The binder covers a largely hydrophobic helical face of its target, together with the adjoining loops and an extended N-terminal stretch. The target is a PucR C-terminal helix-turn-helix domain-containing protein from Streptomycetaceae, possibly just one domain of it, and the binder is an antibody Fv. All structures and binding changes here come from prediction, not from lab measurement.

Target: MTPVHAEVPPVPAGQPGAEVLLDTLRTWLALHGSWDRTATALAIHRNTVRHRLARVADLLGVDLQDPGVRMELWFALEWLSP

Starting design: VH: QVQLQESGPGLVKPSETLSLTCTVSGGSISSGGYYWGWIRQPPGKGLEWIGSIYNSENTSYNPSLKSRVTISVDTSKNQFSLKMNSMTAADTAVYYCARIHVQRLGSLSFHTLLAFDYWGQGTLVTVSS VL: QSALTQPPSVSGAPGQRVAISCTGSSANNLGRYSVHWYQQLPRTAPKLLIYGNSKRPSGVPDRFSGSQSGTSASLVITGLQPEDEADYFCQSPGGFSTPPVFGTGTKVTVL

The predicted pose of the binder on its target:
């Protein structure tokens, strides 16, 4: 039988909750990686901030604690700002 | 399933231009959402990324090769191509085309992962006088 | 720009475990982005084996696993089989100012 090709599962551009994740990421970056200040600014629990950012890190395959990653993400988010 | 196949000459004279074409079947280059790339491997050595193209227009090249490399797409033939000028013996290698999987979050223009998930079989290009 | 460093070779008997290391030339190469792994059987094209540090594409057996910590990544093969004899390459996807880069390659020999 024909071997199955190894394939990376696609991630659609419009996945559910993307806007919420992006807003959380933007706020957290703007507040210098502060979990507590981000939670306050968004009126949510700090654990929710942590879970959303962990989701971002997993989806993108990056280390959000890396200063270079933060810089690149900030540039990308500023490119999308209205 | 997506398949890629390289075609082009196996022998190129020094100083001349290499021209290779990758034909994609089982998927469409014009549908977007993937990078399409060229990688080479000198005999018995490692892999070197040459360049990639995204959505038929956005190219990115290895800085060491950029001055002599051009990648383009022909959507009507579902093909993408590599041109490399000023070939030398150091350019003798197996040349691969590949599809590059992209991760992103929503509409954010921050493309990550960039894993080469489908490869052509490769074509040996020898540069000799 | 520097290639990712891998041992030139590793070996093991059938059924054993082997590990292949992949080390960047600086902390920013491997601590920042996910690492991918490719298997290249003799005279064939590379095949994606592990992506995103530890994820397996469909069709890849679960005896292959990957991990990343600090400036290093590792590919582990458990239950080593004769068909696993191949070259293995790690890859960093690169970043804002750096191109994708492959590791130097590791030949796995099954004794």
């Amino acid at each position: 039988m024909t071997p199955v090709h190894a394939e990376v599962p696609p991630v659609p551009a419009g996945q559910p909750g993307a806007e919420v994740l992006l807003d959380t990421l933007r706020t957290w970056l703007a507040l210098h990686g502060s979990w507590d200040r981000t939670a306050t600014a968004l009126a949510i629990h700090r654990n929710t901030v942590r879970h959303r950012l962990a989701r971002v890190a997993d989806l993108l395959g990056v280390d959000l604690q890396d200063p270079g990653v933060r810089m690149e993400l900030w540039f990308a988010l500023e490119w999308l700002s209205p | 399933q997506v398949q890629l196949q390289e075609s082009g000459p196996g022998l190129v004279k020094p100083s001349e231009t290499l021209s290779l074409t990758c034909t994609v079947s089982g998927g469409s280059i014009s549908s977007g959402g993937y990078y399409w790339g060229w990688i080479r491997q000198p005999p018995g050595k490692g892999l070197e990324w040459i360049g990639s193209i995204y959505n038929s227009e956005n190219t990115s090249y290895n800085p060491s090769l950029k001055s002599r490399v051009t990648i383009s797409v022909d959507t009507s033939k579902n093909q993408f191509s590599l041109k490399m000028n000023s070939m030398t013996a150091a350019d003798t290698a197996v040349y691969y085309c590949a599809r590059i999987h992209v991760q992103r979050l929503g509409s954010l223009s921050f493309h990550t992962l960039l894993a080469f998930d489908y490869w052509g079989q490769g074509t040996l290009v020898t540069v000799s006088s | 720009q520097s290639a990712l460093t891998q041992p030139p070779s590793v070996s093991g008997a059938p059924g054993q475990r082997v590990a292949i290391s992949c080390t960047g030339s600086s902390a920013n190469n491997l601590g920042r982005y996910s690492v991918h792994w490719y298997q290249q059987l003799p005279r064939t094209a590379p095949k994606l084996l592990i992506y995103g540090n530890s994820k397996r594409p469909s069709g890849v057996p679960d005896r292959f696993s990957g991990s990343q910590s600090g400036t290093s990544a590792s590919l582990v093969i458990t239950g080593l089989q004769p068909e696993d004899e191949a070259d293995y390459f790690c890859q960093s996807p690169g970043g804002f100012s750096t191109p994708p880069v492959f590791g130097t390659g590791t030949k796995v020999t099954v004794l």

Numbering is sequential along each chain. Binder residues are marked VH or VL, and unmarked residues are the target's. Each variant is built on and compared with the working design, the best so far.

VH p.Leu108Glu, VH p.Tyr118Lys and VL p.Gly31Tyr together score far below the starting design. No reliable pose emerges, so the new contacts are unknown. VH Leu108, in CDR-H3, lies against Leu22, Ala76, Leu77 and Leu80, where burying a carboxylate is probably costly. The variant also gives up the hydrogen bond from VH Tyr118 to Glu7.

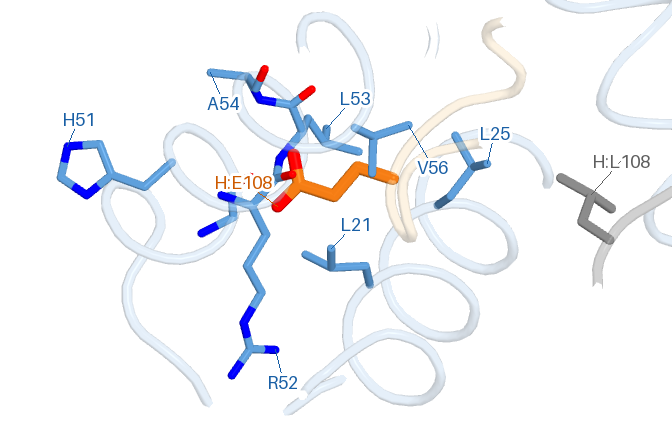
VH p.Leu108Glu laid onto the earlier pose near Leu21, Leu25 and Arg52, with the old side chain gray, the new one orange and the target blue. These views use one predicted model apiece and draw its polar contacts as dashes; the description keeps to bonds found in a majority of the models.

With VH p.Ser109Pro, p.Ala115Val and p.Tyr118Ile, the Fv is expected to be a stronger binder, and it becomes the working design. VH Val115 reaches Val8, where alanine had no steady contact. VH Ile118 stays against Glu7 without the hydrogen bond, while VH Pro109 only grazes Leu80. Added nonpolar contact and a stiffer loop may both contribute.

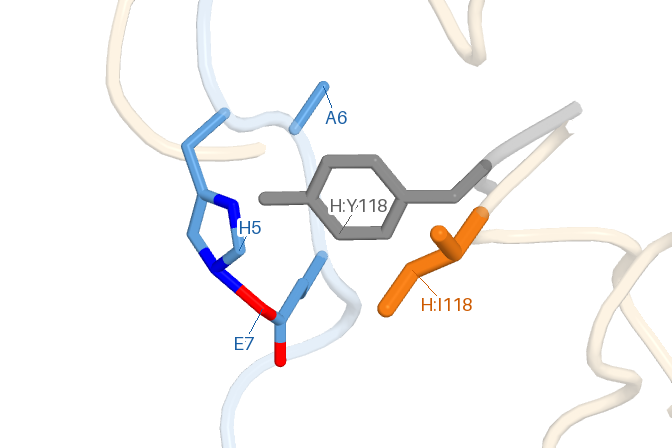
VH p.Tyr118Ile beside His5, Ala6 and Glu7.

Combining VH p.Leu105Phe, VL p.Arg32Gly and VL p.Ser97Asn is expected to hurt greatly. The phenylalanine touches more of the hydrophobic face, but VH Phe110 loses Leu22, Leu25 and Leu60. In CDR-L1, glycine keeps the backbone bond to Asp63 while forfeiting the Asp66 salt bridge and Val69 contact. VL Asn97 drops serine's hydrogen bond to Glu72. These losses plausibly outweigh the extra packing.

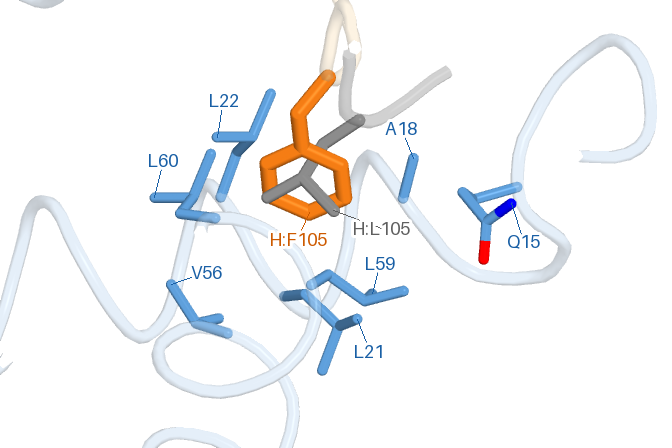
VH p.Leu105Phe among Ala18, Leu21, Leu22, Val56, Leu59 and Leu60.

The variant carrying VH p.Gly106Val, p.Phe110Ala and p.Ile118His is strongly disfavored by the calculation. VH Phe110 fills a pocket lined by Leu22, Leu25, Leu60, Leu73, Ala76 and Leu77, whereas alanine merely brushes Ala76. The emptied pocket is the likeliest cause, though neither VH Val106 nor VH His118 holds a steady contact.

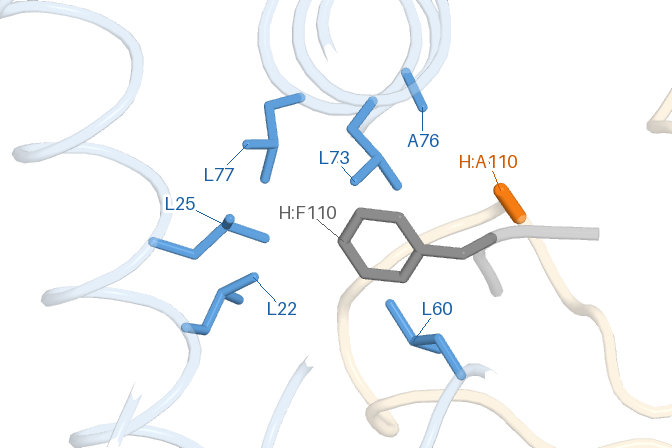
VH p.Phe110Ala with Leu22, Leu25, Leu60, Leu73, Ala76 and Leu77.

VL p.Gly31Asn, p.Ser34Tyr and p.Phe96His give a design far inferior by the score. Its placement is uncertain. In the working design, VL Ser34 hydrogen-bonds to the backbone of Gly61, a close approach that may leave no room for tyrosine. VL Phe96, in CDR-L3, rests on Glu72 and Leu73, and how histidine would sit there is unknown.

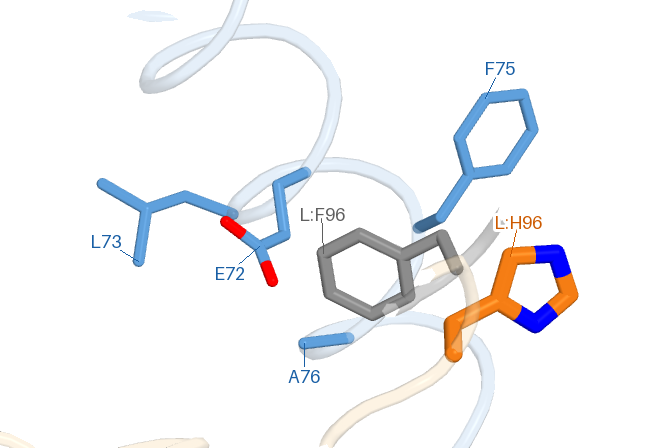
VL p.Phe96His near Glu72, Leu73, Phe75 and Ala76.

Pairing VH p.Phe110Tyr with VL p.Tyr33Ile is expected to make a much weaker binder. The model cannot dock it with confidence. A hydroxyl at VH 110 would probably lack a partner in the nonpolar pocket, and isoleucine cannot reproduce the hydrogen bond from VL Tyr33 to Glu72.

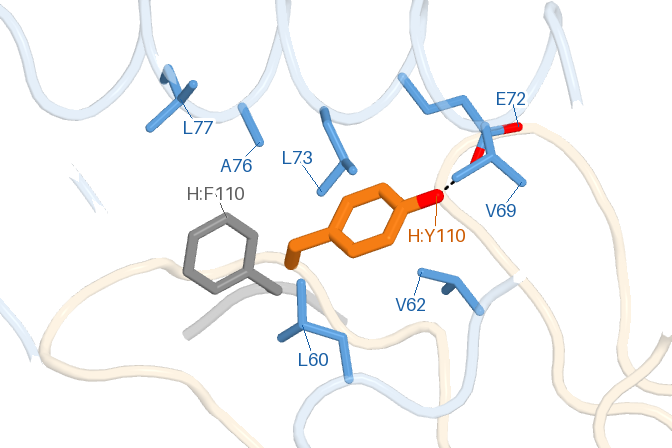
VH p.Phe110Tyr near Leu60, Val62, Leu73 and Ala76.

VH p.Thr112Gly with VL p.Phe96Ser scores above the working design and replaces it. VL Ser96 trades ring packing for side-chain and backbone hydrogen bonds to Glu72, which suit an acidic neighbor. VH Gly112 loses threonine's bond to the Leu60 backbone, while VH Leu108 and VH Pro109 settle onto Ala76. The serine is the more obvious source of the gain, but it is not tested alone.

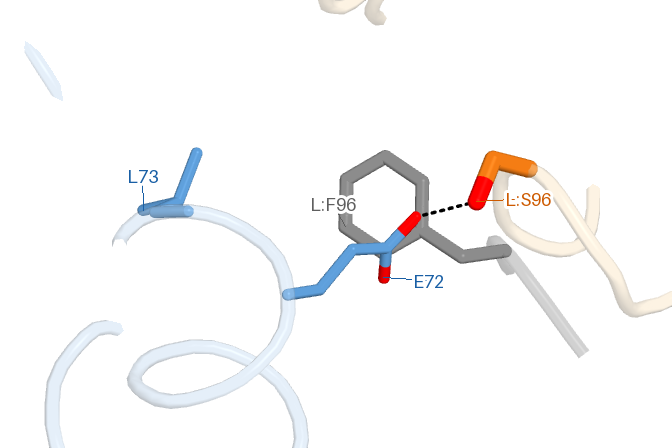
VL p.Phe96Ser beside Glu72 and Leu73.

The set VH p.Pro109Ser, VH p.Gly112Val and VL p.Gly31Arg scores far lower. Serine loses proline's contact with Ala76, and the new valine and arginine hardly reach the target. VH Phe110 leaves Leu60, and VH Leu113 loses its backbone bond to that residue, suggesting that CDR-H3 sits less snugly.

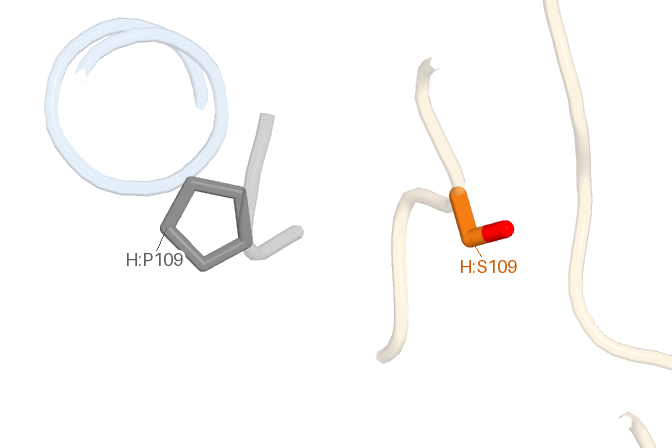
VH p.Pro109Ser, with the old binder laid onto the new pose and no target residue close enough to draw.

VH p.Asp117Asn, VL p.Tyr51Phe and VL p.Ser96Arg are expected to hurt substantially. VH Asp117 sits near the like-charged Glu7 but bonds to the Val8 backbone, and asparagine removes that bond along with the repulsion. VL Arg96 makes no steady contact, despite a charge that might seem to suit Glu72. Framework VL Phe51 still covers Val8 and Pro9, so the lost hydrogen bonds are the likelier cause.

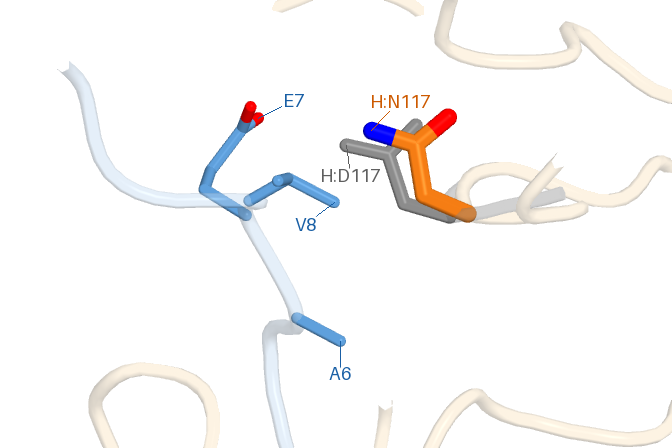
VH p.Asp117Asn beside Ala6, Glu7 and Val8.

Together, VH p.Ser107Gly, p.Leu108Ile and p.Gly112Thr are favored by the calculation and are carried forward. The restored threonine bonds to the Leu60 backbone and touches Val62. VH Ile108 keeps Leu22 and exchanges Ala76 and Leu77 for Ser81, while VH Gly107 skims Ala13. VH Phe110 gains Leu22 and Ala76, and VH Gln103 bonds to the Leu59 backbone, so the loop as a whole may fit better.

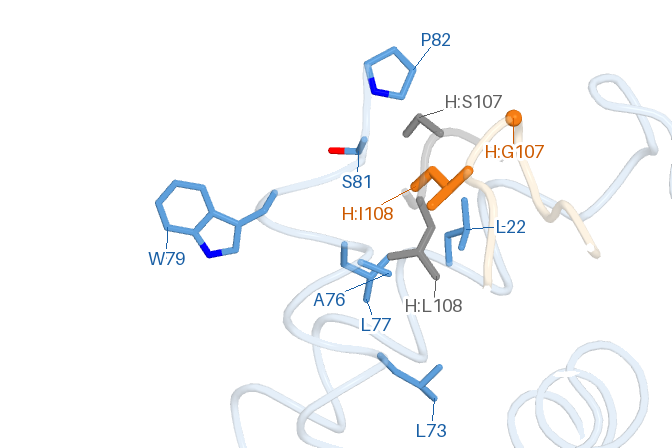
VH p.Leu108Ile and p.Ser107Gly near Leu22, Ala76, Leu77 and Ser81.

Introducing VH p.Leu105Pro, VH p.Thr112Leu and VL p.Pro57Thr yields a far inferior score. No dependable complex is predicted. Proline could distort the loop where VH Leu105 meets Ala18, Leu21 and Leu22, and leucine lacks the hydroxyl that VH Thr112 offers Leu60. VL Pro57's contact with Ala6 is also at stake.

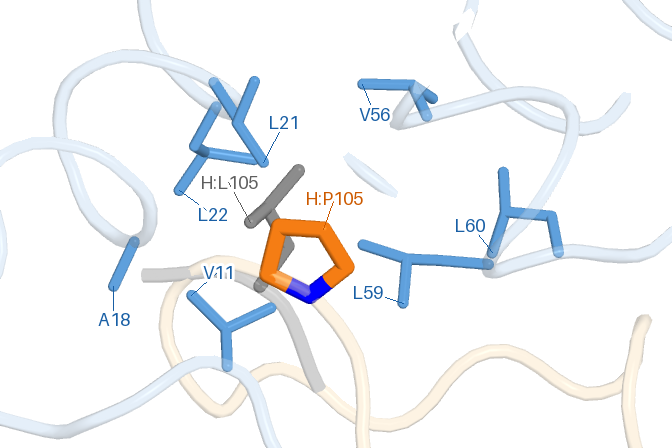
VH p.Leu105Pro near Ala18, Leu21, Leu22 and Val56.

VH p.Asp117Glu, VL p.Tyr51Phe and VL p.Ser96Gln leave the score about level, and the working design stands. VH Glu117 retains the bond to the Val8 backbone, VL Gln96 keeps a backbone bond to Glu72, and VL Phe51 packs as tyrosine does. Compared with the earlier variant containing VL Phe51, this points to the replacements at VH 117 or VL 96 as the source of that drop.

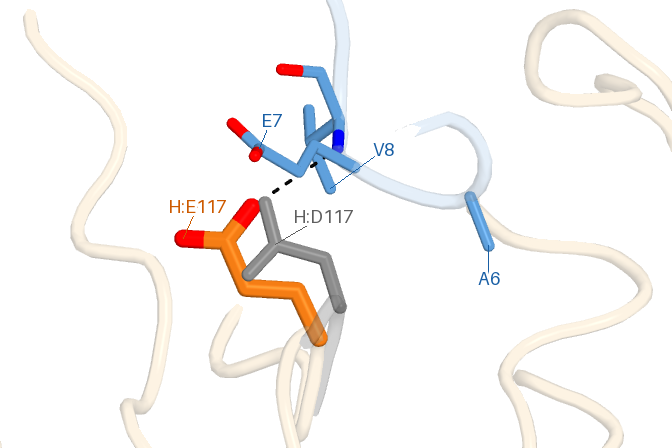
VH p.Asp117Glu beside Ala6, Glu7 and Val8.

With VH p.Gly106Lys and p.Leu113Gly, a much weaker binder is expected. The pose is too uncertain to read. Both original residues touch the target only lightly, VH Gly106 near Ala18 and VH Leu113 near Leu60, so contacts explain little. Their role may be to maintain the shape of CDR-H3.

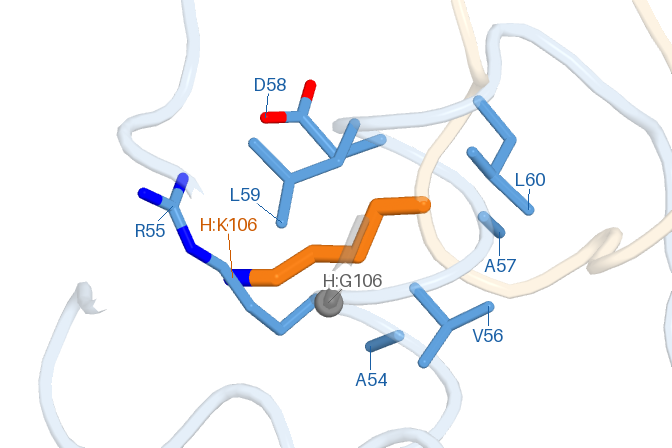
VH p.Gly106Lys laid onto the earlier pose near Arg55, Val56, Asp58 and Leu59.

A variant with VH p.Leu105Phe, VH p.Leu113Phe and VL p.Ser58Ala scores below the working design. VH Phe105 adds Leu59, VH Phe113 lies against Leu60 and Gly61, and VL 58 stays peripheral. However, VH Ile108 and VH Phe110 both lose Leu22. As before, a ring at VH 105 may be crowding its neighbors off that leucine.

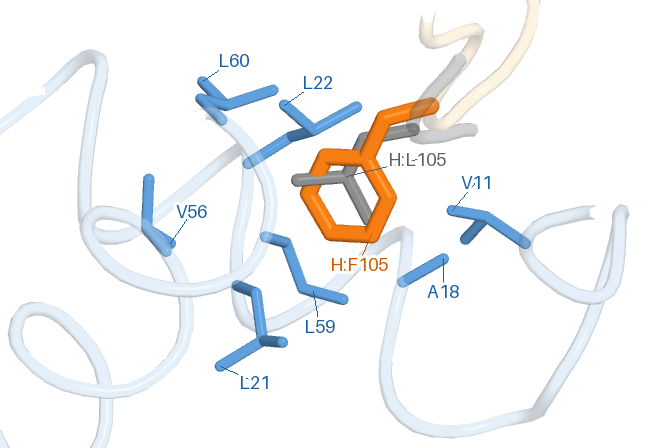
VH p.Leu105Phe among Ala18, Leu21, Leu22 and Leu59.

VH p.Gly107Ser, VH p.Thr112Ile and VL p.Ser96Pro are heavily disfavored as a group. Isoleucine packs against Leu60 and Val62, and proline against Glu72, but neither keeps the hydrogen bonding of the residue it replaces. VH Ser107 just grazes Pro82, and VH Leu105 slides from Ala18 and Leu21 to Val56 and Leu59. Packing seems a poor substitute for these polar anchors.

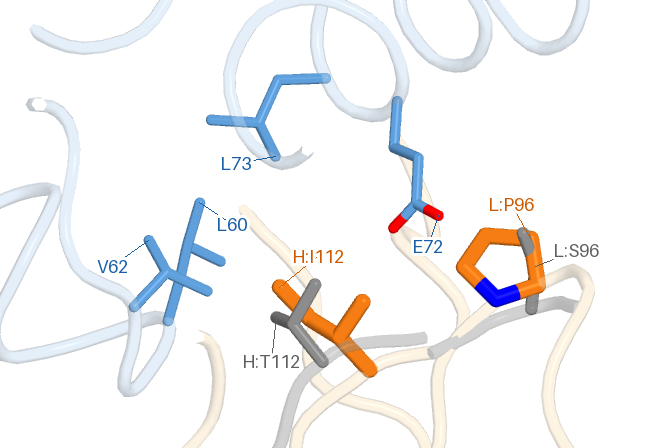
VH p.Thr112Ile and VL p.Ser96Pro with Leu60, Val62, Glu72 and Leu73.

The pair VH p.Ile108Leu and p.His111Asn is inferior by the score. Leucine keeps Leu22 and swaps Ser81 for Leu80, while asparagine loses histidine's faint contact with Glu72. Such small shifts do not clearly explain the decline.

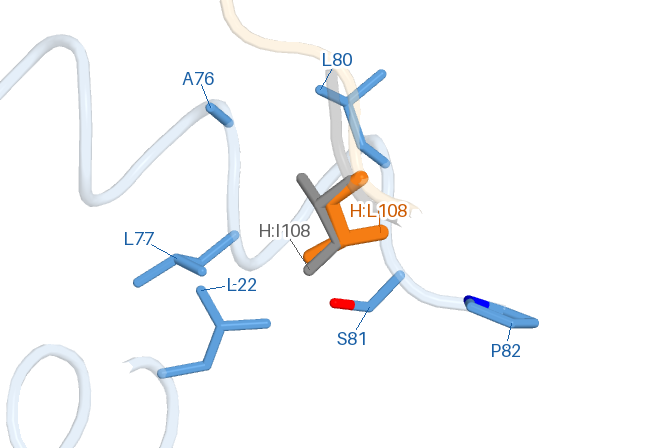
VH p.Ile108Leu near Leu22, Leu80 and Ser81.

The best design overall comes from the tenth variant. It scores far above the start and has a confidently predicted interface. Its net changes are VH p.Ser107Gly, p.Leu108Ile, p.Ser109Pro, p.Ala115Val and p.Tyr118Ile, plus VL p.Phe96Ser.

Final design: VH: QVQLQESGPGLVKPSETLSLTCTVSGGSISSGGYYWGWIRQPPGKGLEWIGSIYNSENTSYNPSLKSRVTISVDTSKNQFSLKMNSMTAADTAVYYCARIHVQRLGGIPFHTLLVFDIWGQGTLVTVSS VL: QSALTQPPSVSGAPGQRVAISCTGSSANNLGRYSVHWYQQLPRTAPKLLIYGNSKRPSGVPDRFSGSQSGTSASLVITGLQPEDEADYFCQSPGGSSTPPVFGTGTKVTVL

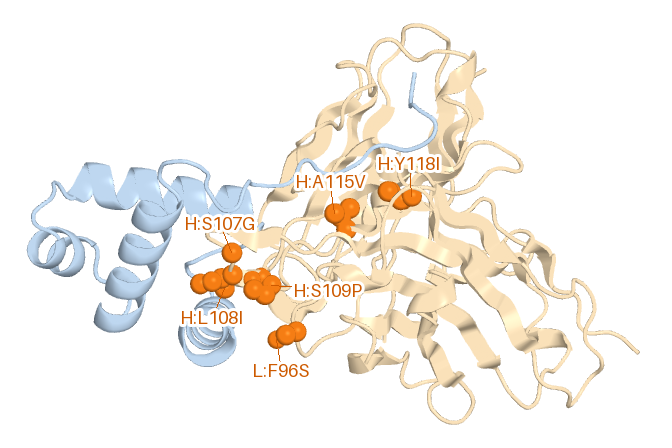
The whole final complex, with the target pale blue, the binder pale orange and side chains that differ from the start as orange spheres.

The predictions favor a nonpolar CDR-H3 tip on the helical face around Leu22, with leucine at VH 105, isoleucine at VH 108 and phenylalanine at VH 110. Glycines at VH 106 and 107 and proline at VH 109 accompany that fit. Along the N-terminal stretch, they favor aliphatic residues at VH 115 and 118, an aromatic ring at VL 51 and an acid at VH 117 that can bond to the Val8 backbone.

The rim calls for polar partners in these models: VH Thr112 for the Leu60 backbone, VL Ser34 for Gly61, and VL Tyr33 with serine or glutamine at VL 96 for Glu72. Salt bridges from VH Arg99 to Glu7, VL Arg32 to Asp66 and VL Lys55 to Asp58 persist from start to finish. Because replacements always come in groups, each preference is an inference. The calculations argue against charge or hydroxyls in the hydrophobic pocket, shrinking VH 110, a ring or proline at VH 105, and larger nonpolar side chains in place of VH Thr112.